Editing a minibinder against the PGA protein of Symbiodinium

The target is the Symbiodinium PGA protein, or possibly one domain of it: MHNFLGNLADANQLDKDRFAVWFATEDDKEDSEISFGALPPNRLGSEVAWLPLSSTTSGLWQVEMSDVTLNLVHLDVCKKGCHAAFDTGSGMISGPKHLVEAISQELNVATDCSNYDELPALGFELGGVTYNLDKYEYVKRTSEGCFPQLQSTDEAETSEASTFLLGAPFLTRYVTIYDRVFLRMGLAFAVHQKEPTGESTEGAMKRLMGRPSLGAPAESD

The starting binder has 84 residues: MDEKTLRRLLIKLLTALRKAAIKAFDKAGGDGNPTFEDILEAFKETVPDENFDKELKDLLNPYKDLIEQFLEEVIQEEKLRRRQ

Structure prediction before any mutation:
Amino acid sequence: MHNFLGNLADANQLDKDRFAVWFATEDDKEDSEISFGALPPNRLGSEVAWLPLSSTTSGLWQVEMSDVTLNLVHLDVCKKGCHAAFDTGSGMISGPKHLVEAISQELNVATDCSNYDELPALGFELGGVTYNLDKYEYVKRTSEGCFPQLQSTDEAETSEASTFLLGAPFLTRYVTIYDRVFLRMGLAFAVHQKEPTGESTEGAMKRLMGRPSLGAPAESD
Amino acid sequence: MDEKTLRRLLIKLLTALRKAAIKAFDKAGGDGNPTFEDILEAFKETVPDENFDKELKDLLNPYKDLIEQFLEEVIQEEKLRRRQ
């Protein structure tokens, strides 16, 4: 992915070095897409949330991540700070071994799938908004069992701020927009063509994800 | 109770409340927004020990805003899933 986009930028095909990535699921008949310049309106199920890059010198498309959650309950795994890098080249969600093991222990996915229906939402808190994955995204269910799509990175155990790599499980649920002009990431719910609904997908997704009231919770009654 | 144990209990309780919320949503005809009391009533039907009712409300009260946000998200996601 990165080498491909680097070659396109060298050919001066990108009008502001902005592109959007939509990952197909197994149920989609269309292949994954990269859109340059204009946002792909038929793939966006919500308004775009814009997040500044947490570093302009790291070479990674990364943002600050304040915590990981289960059912919106904070796990407190980012006390020294975390970053989320959006990694189109990874099939999994990766992070420092210590933290992935802690998260996996709290998830407690039974390999025999016996607790599949009881699994919590796995959330990544970015820019004051929690981006949730349900069991359908973070567990691979096969004839051999249930396997969480979390792994340890070989190099992420070193040194400083903890970096999580958000690969395919995240990228199939959220369209990611890479904006070099304003040095920011855009996130929106991904629309998949399993079947059309009787109601607009955009309206339903606004209520589920980045609806305006989520960033400013209502005061009590 | 220590913070880690309370956190694990809360996560498990929210999973059980999610099931109750879906049950309450079904009772409302699948197109309404069940109240917190509707969800709690459905939750009592799924718990093995009816003695939890008063203790459960006292335990959950400090987390009321979190629980309301969580349950709102559960219902909206279920509406989306059923419209596929």
């Amino acid at each position: 992915m990165h080498n491909f986009l680097g070659n396109l930028a060298d050919a001066n095909q990108l009008d502001k070095d902005r592109f959007a990535v939509w990952f197909a699921t197994e149920d989609d008949k269309e292949d994954s897409e990269i859109s340059f310049g204009a946002l792909p309106p038929n793939r966006l199920g919500s308004e775009v949330a814009w997040l500044p890059l947490s570093s302009t010198t790291s070479g990674l498309w990364q943002v600050e991540m304040s915590d990981v959650t289960l059912n919106l309950v904070h796990l407190d795994v980012c006390k020294k700070g975390c970053h989320a890098a959006f990694d189109t080249g990874s099939g999994m969600i990766s992070g420092p071994k210590h933290l992935v093991e802690a998260i996996s222990q709290e998830l407690n996915v039974a390999t025999d799938c016996s607790n599949y229906d009881e699994l919590p939402a796995l959330g990544f808190e970015l820019g004051g908004v929690t981006y949730n994955l349900d069991k359908y995204e973070y567990v691979k269910r096969t004839s051999e069992g249930c396997f969480p799509q979390l792994q340890s990175t070989d190099e992420a155990e070193t040194s400083e701020a903890s970096t999580f790599l958000l690969g395919a499980p995240f990228l199939t649920r959220y369209v990611t927009i890479y904006d070099r002009v304003f040095l920011r990431m855009g996130l929106a719910f991904a629309v998949h063509q399993k079947e059309p609904t009787g109601e607009s997908t955009e309206g339903a997704m606004k209520r589920l994800m980045g609806r305006p009231s989520l960033g400013a919770p209502a005061e009590s009654d | 109770m220590d913070e880690k144990t309370l956190r694990r209990l809360l996560i498990k309780l929210l999973t059980a409340l999610r099931k109750a919320a879906i049950k309450a949503f079904d009772k409302a005809g699948g197109d309404g927004n069940p109240t917190f009391e509707d969800i709690l009533e459905a939750f009592k039907e799924t718990v093995p020990d009816e003695n939890f009712d008063k203790e459960l409300k006292d335990l959950l009260n400090p987390y009321k805003d979190l629980i309301e946000q969580f349950l709102e998200e559960v219902i909206q996601e279920e509406k989306l899933r059923r419209r596929q």

At the outset, binder helices 1 and 4 flank the target loop running from L70 to L75. Helix 1 also reaches target E106 and E118, while helix 4 extends toward target N132 and M205. All structures and binding effects here are computed, so however plausible, they remain unmeasured. Each mutant carries one edit to the binder and is compared with the parent, the best design so far.

What is the effect of L to F at position 14, where a helix 1 leucine rests against target N71? It is strongly unfavourable: predicted binding suffers badly. The mutant cannot be placed on the target with any confidence. The rigid ring may be too bulky for the space beside this loop.

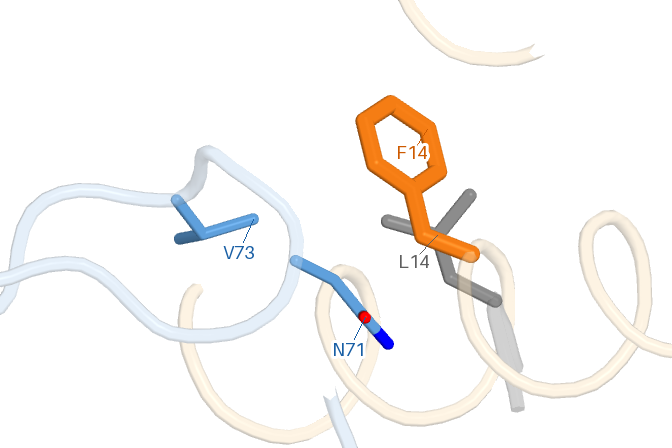
L to F at position 14 near target N71 and V73, with the old side chain gray, the new one orange and target residues blue. Here and below, any dashes link polar atoms that lie close in one sampled model; the text goes by what most predictions agree on, which may be fewer bonds.

Does Q to I at position 69, a helix 4 residue lying against target L72, leave the target more firmly held? No, it is predicted to be held about as firmly. Isoleucine only grazes L72, while binder K19 picks up target D117. Close contact from position 69 seems dispensable.

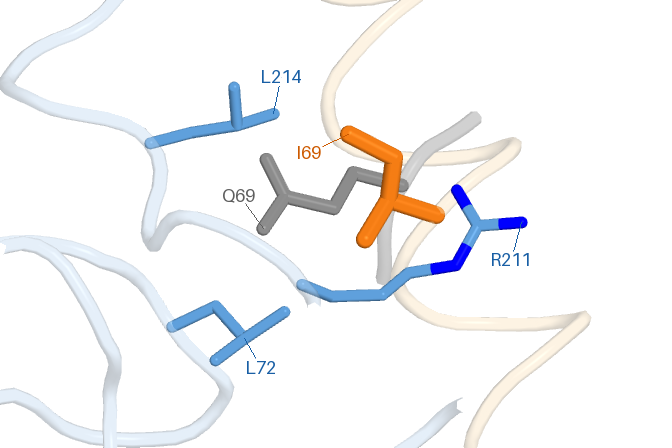
Q to I at position 69, with target L72, R211 and L214.

Would Q to A at position 84, the binder's terminal residue and a neighbour of target E195, hurt binding? No, the prediction shows no real effect. Alanine merely brushes target H192, suggesting that the glutamine contributes little.

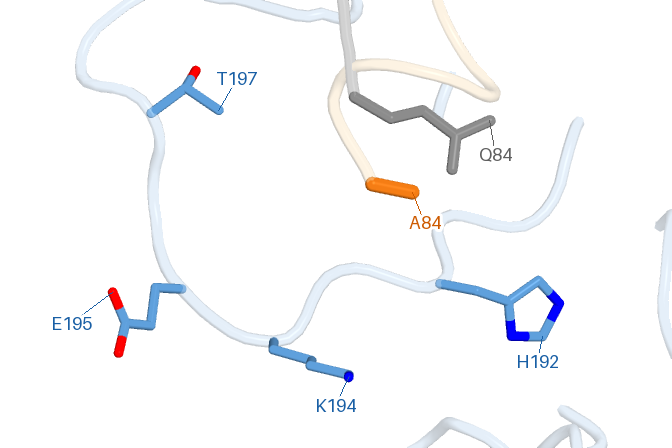
Q to A at position 84, with target H192, K194, E195 and T197.

Does L to Y at position 10, where helix 1 meets target V73, strengthen, weaken or preserve binding? It weakens it greatly, by this estimate. Tyrosine hardly reaches V73, so the larger, hydroxyl-tipped ring probably cannot reproduce leucine's hydrophobic fit.

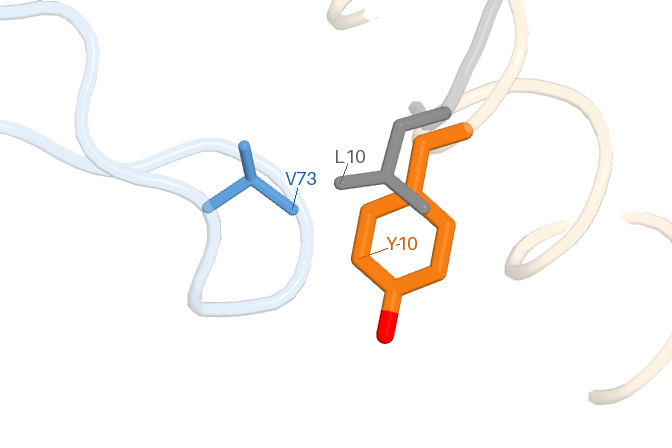
L to Y at position 10, with target V73.

How does E to P at position 73, a helix 4 glutamate hydrogen-bonded to target N132, affect binding? Predicted binding suffers severely. Proline makes no lasting contact, the binder moves, and binder Q69 leaves target L72. Lacking a backbone amide hydrogen, proline probably distorts the helix.

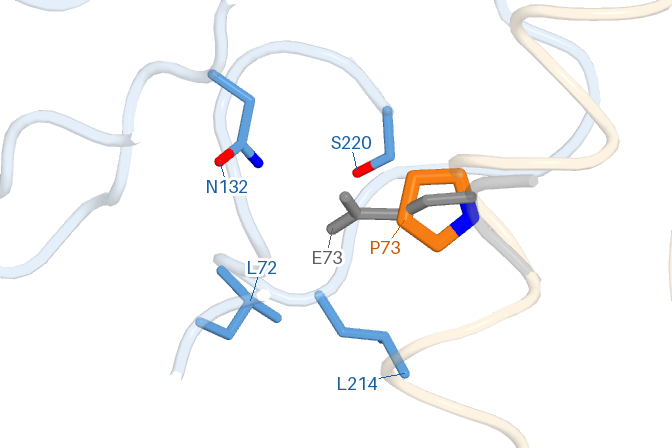
E to P at position 73, with target L72, N132, L214 and S220.

Is the target bound more firmly with K to I at position 19, where a helix 1 lysine forms a salt bridge with target E118? Yes, more firmly in the prediction. The binder settles into a new position with I19 against target T201 and M205; binder E73 now meets target L72, and binder Q84 meets target V191. Covering nonpolar surface on the target helix is probably worth more than an exposed ion pair. This mutant becomes the parent.

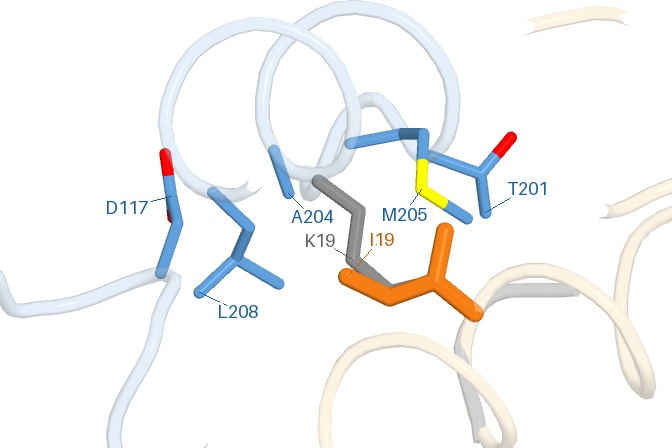
K to I at position 19, the old binder laid onto the new pose, with target D117, T201, A204, M205 and L208.

Would K to E at position 23, a helix 1 residue with no regular target partner, hurt? Yes, it is predicted to hurt a great deal. Glutamate finds no partner either, but the binder shifts, its R7 trades target E106 for D76, and its Q69 and E73 leave target L72. No direct contact explains this, though reversing a charge could act at a distance.

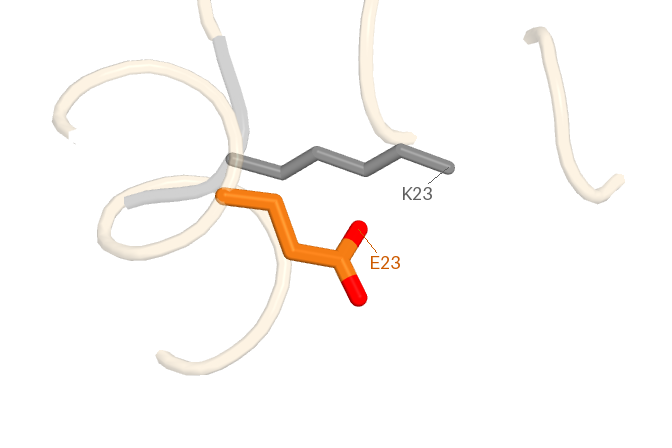
K to E at position 23, with no target residue close enough to draw.

What is the best estimate for F to M at position 43, where a helix 2 ring sits against target M209? Binding is expected to weaken. Methionine does not hold that contact, the binder moves, and its R18 loses a salt bridge to target D134. A broad, rigid ring likely supports this patch better than a flexible chain.

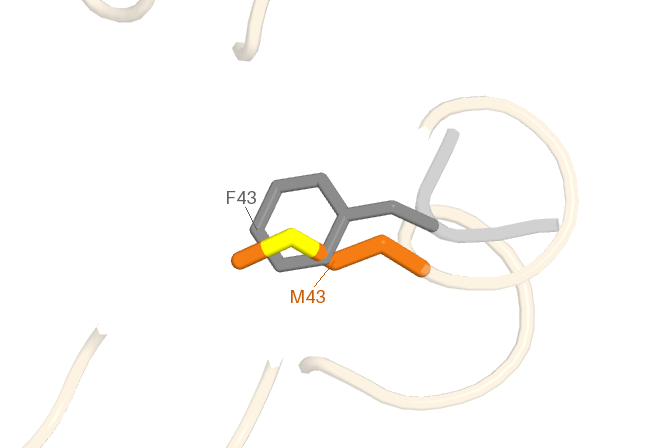
F to M at position 43, the old binder laid onto the new pose, with no target residue close enough to draw.

What does F to A at position 70, a helix 4 residue touching target N71 and L72, do to binding? The computed effect is very unfavourable. Alanine keeps L72 but loses N71, and the binder changes position. Removing the ring probably leaves a gap beside the target loop.

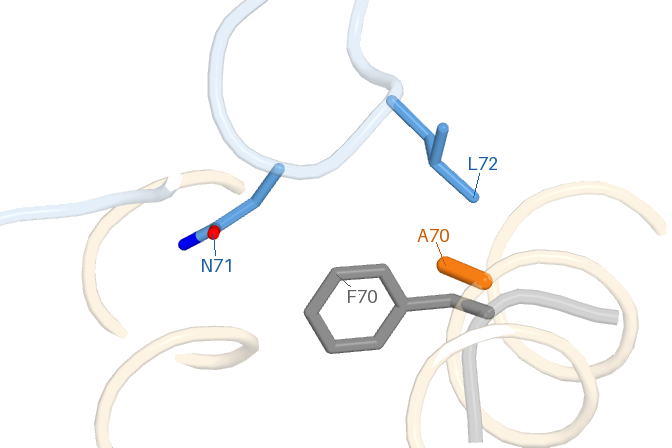
F to A at position 70, the old binder laid onto the new pose, with target N71 and L72.

Does E to Q at position 73, where the glutamate now leans on target L72, tighten the hold? Yes, the modelled hold is firmer. Glutamine hydrogen-bonds to the backbone of target T130. Binder E77 gives up its salt bridge with target R173 and gains a hydrogen bond to target N132, while binder A16 reaches target M209. Unlike a carboxylate, an amide can donate a hydrogen bond, which may explain the gain. The edit joins I19 in the parent.

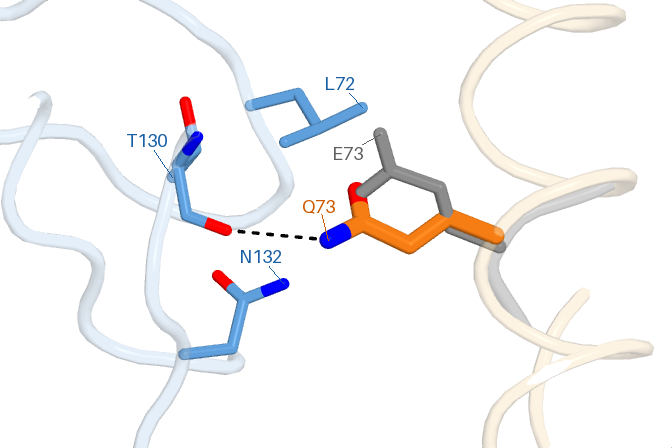
E to Q at position 73, with target L72, T130 and N132.

In this parent, would K to E at position 23 hurt, given that the lysine just skims target T201? Yes, it is predicted to hurt. Glutamate sits closer against T201, but binder L13 leaves target M209 and binder R81 loses its salt bridge with target E195. The local contact does not explain the loss, though an acid here fares poorly in both backgrounds.

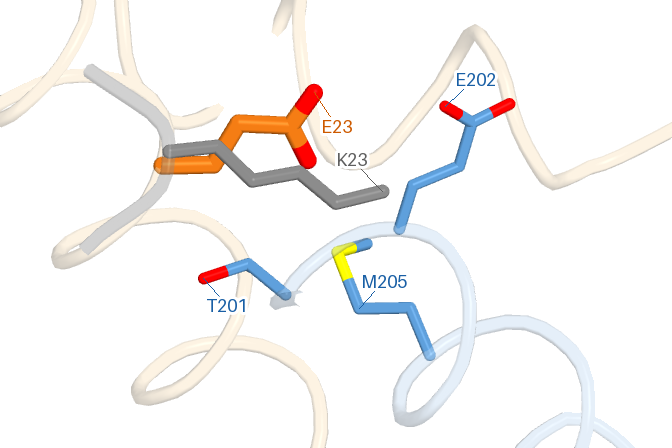
K to E at position 23, with target T201, E202 and M205.

Does Q to F at position 84 strengthen, weaken or preserve binding, now that the glutamine touches target V191 and hydrogen-bonds to the backbone of target H192? It preserves it, by this estimate. The ring gives up the hydrogen bond and lies against target G45 and V191. As with alanine, the binder's tip appears tolerant.

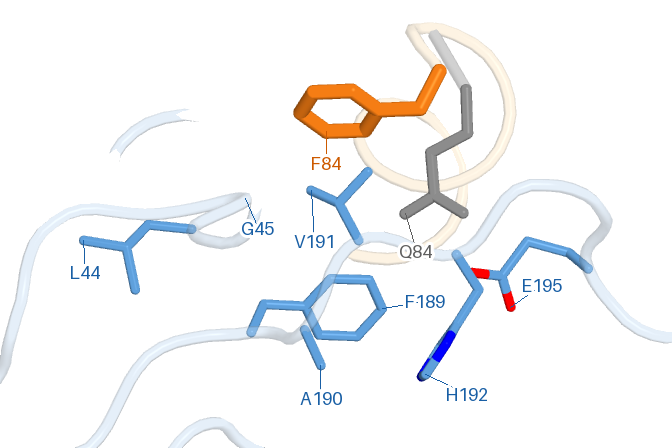
Q to F at position 84, with target L44, G45, F189, A190, V191, H192 and E195.

What is the effect of R to K at position 81, where a helix 4 arginine forms salt bridges with target D134 and E195 and rests on target F189, near the like-charged target R173? It is neutral: predicted binding is essentially unaltered. Lysine loses the E195 salt bridge but still touches E195 and F189 and pairs with D134. A long, positive side chain seems sufficient.

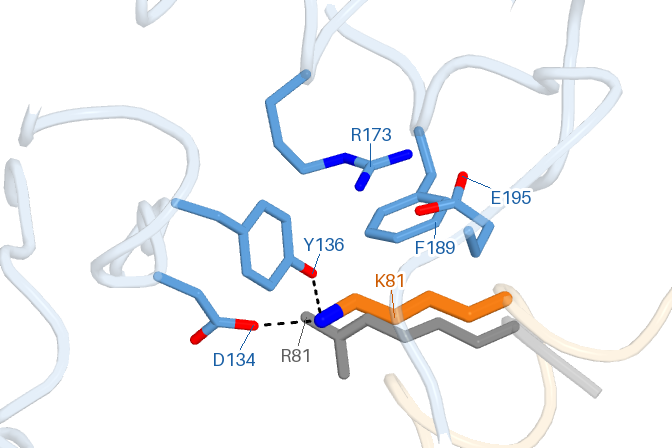
R to K at position 81, with target D134, Y136, R173, F189 and E195.

Does E to V at position 55, a helix 3 residue that stays clear of the target, give a firmer grip? No, the predicted grip is looser. Valine also stays clear, yet binder L13 and A16 lose target M209 and M205 respectively, and binder Q73 switches from target T130 to N132. The effect looks indirect, perhaps reflecting valine's poor fit in helices.

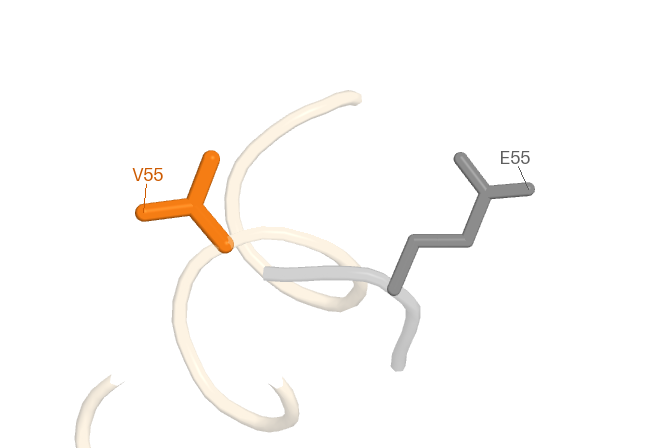
E to V at position 55, the old binder laid onto the new pose, with no target residue close enough to draw.

Would F to L at position 70, where the ring lies against target N71 and L72, hurt? Yes, it is predicted to hurt badly. Leucine touches the same residues, but the binder shifts, its E77 loses target N132 and its R81 loses target E195. Since alanine also fares poorly, the ring's size and shape probably help set how helix 4 lies.

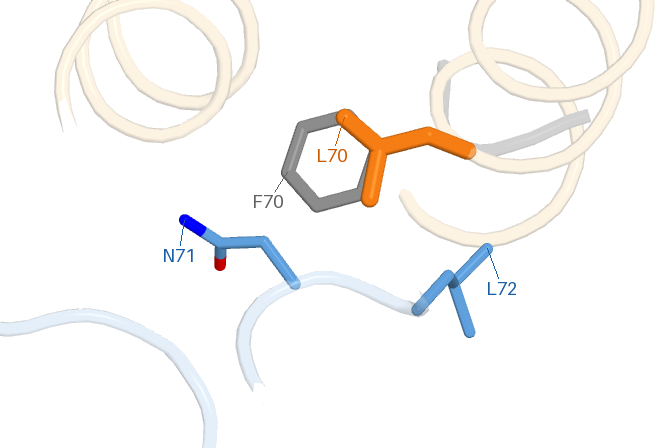
F to L at position 70, with target N71 and L72.

How is binding estimated to respond to R to N at position 83, a helix 4 residue that only brushes target G45? It is predicted to be preserved. Asparagine touches target K194 just as lightly. Binder R81 lets go of target E195, while binder E77 pairs with target R173 and binder Q84 hydrogen-bonds to the backbone of target A190. These exchanges may roughly cancel.

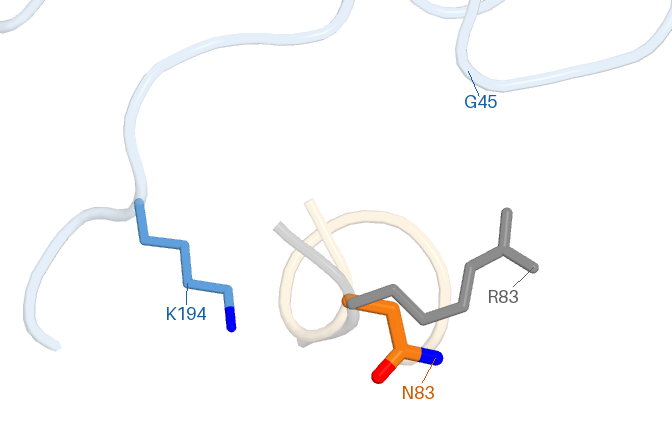
R to N at position 83, with target G45 and K194.

What is the effect of R to H at position 81, where arginine pairs with target D134 and E195 and lies on target F189? It is unfavourable: computed binding suffers. Histidine makes only glancing contact with target Y136 and K194, the binder moves, and binder K12 and T15 leave target L208. Shorter and mostly uncharged, histidine probably cannot pair with D134 as arginine and lysine do.

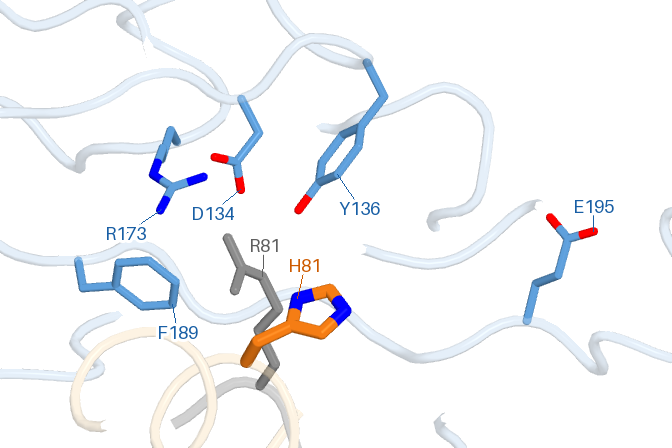
R to H at position 81, with target D134, Y136, R173, F189 and E195.

The best design overall carries K to I at position 19 and E to Q at position 73. It is predicted to bind far better than the start, with a confidently modelled interface, and its sequence is: MDEKTLRRLLIKLLTALRIAAIKAFDKAGGDGNPTFEDILEAFKETVPDENFDKELKDLLNPYKDLIEQFLEQVIQEEKLRRRQ

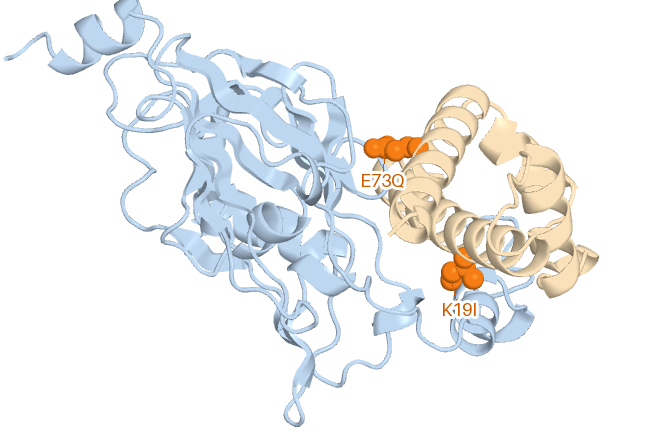
The whole final complex, with the target pale blue, the binder pale orange and the side chains that differ from the start as orange spheres.

What, then, does this target want from a binder? The predictions favor a close hydrophobic fit around target N71, L72 and V73, with leucines at binder positions 10 and 14 and phenylalanine at 70. They also favor nonpolar cover for the target helix bearing M205 and M209, including binder I19 and F43. Among polar positions, they prefer an amide at binder 73, facing the backbone of target T130, and arginine or lysine at 81, facing target D134. Binder R7 and R8 pair with target E106, and binder I11 and T15 hydrogen-bond to target N71, although no edit tests these residues.

Binder positions 69, 83 and 84 tolerate the replacements tried. The predictions argue against aromatic rings at 10 or 14, smaller side chains at 70, methionine at 43, proline at 73 and histidine at 81. They also disfavor glutamate at 23 and valine at 55, even though those positions have little or no contact with the target.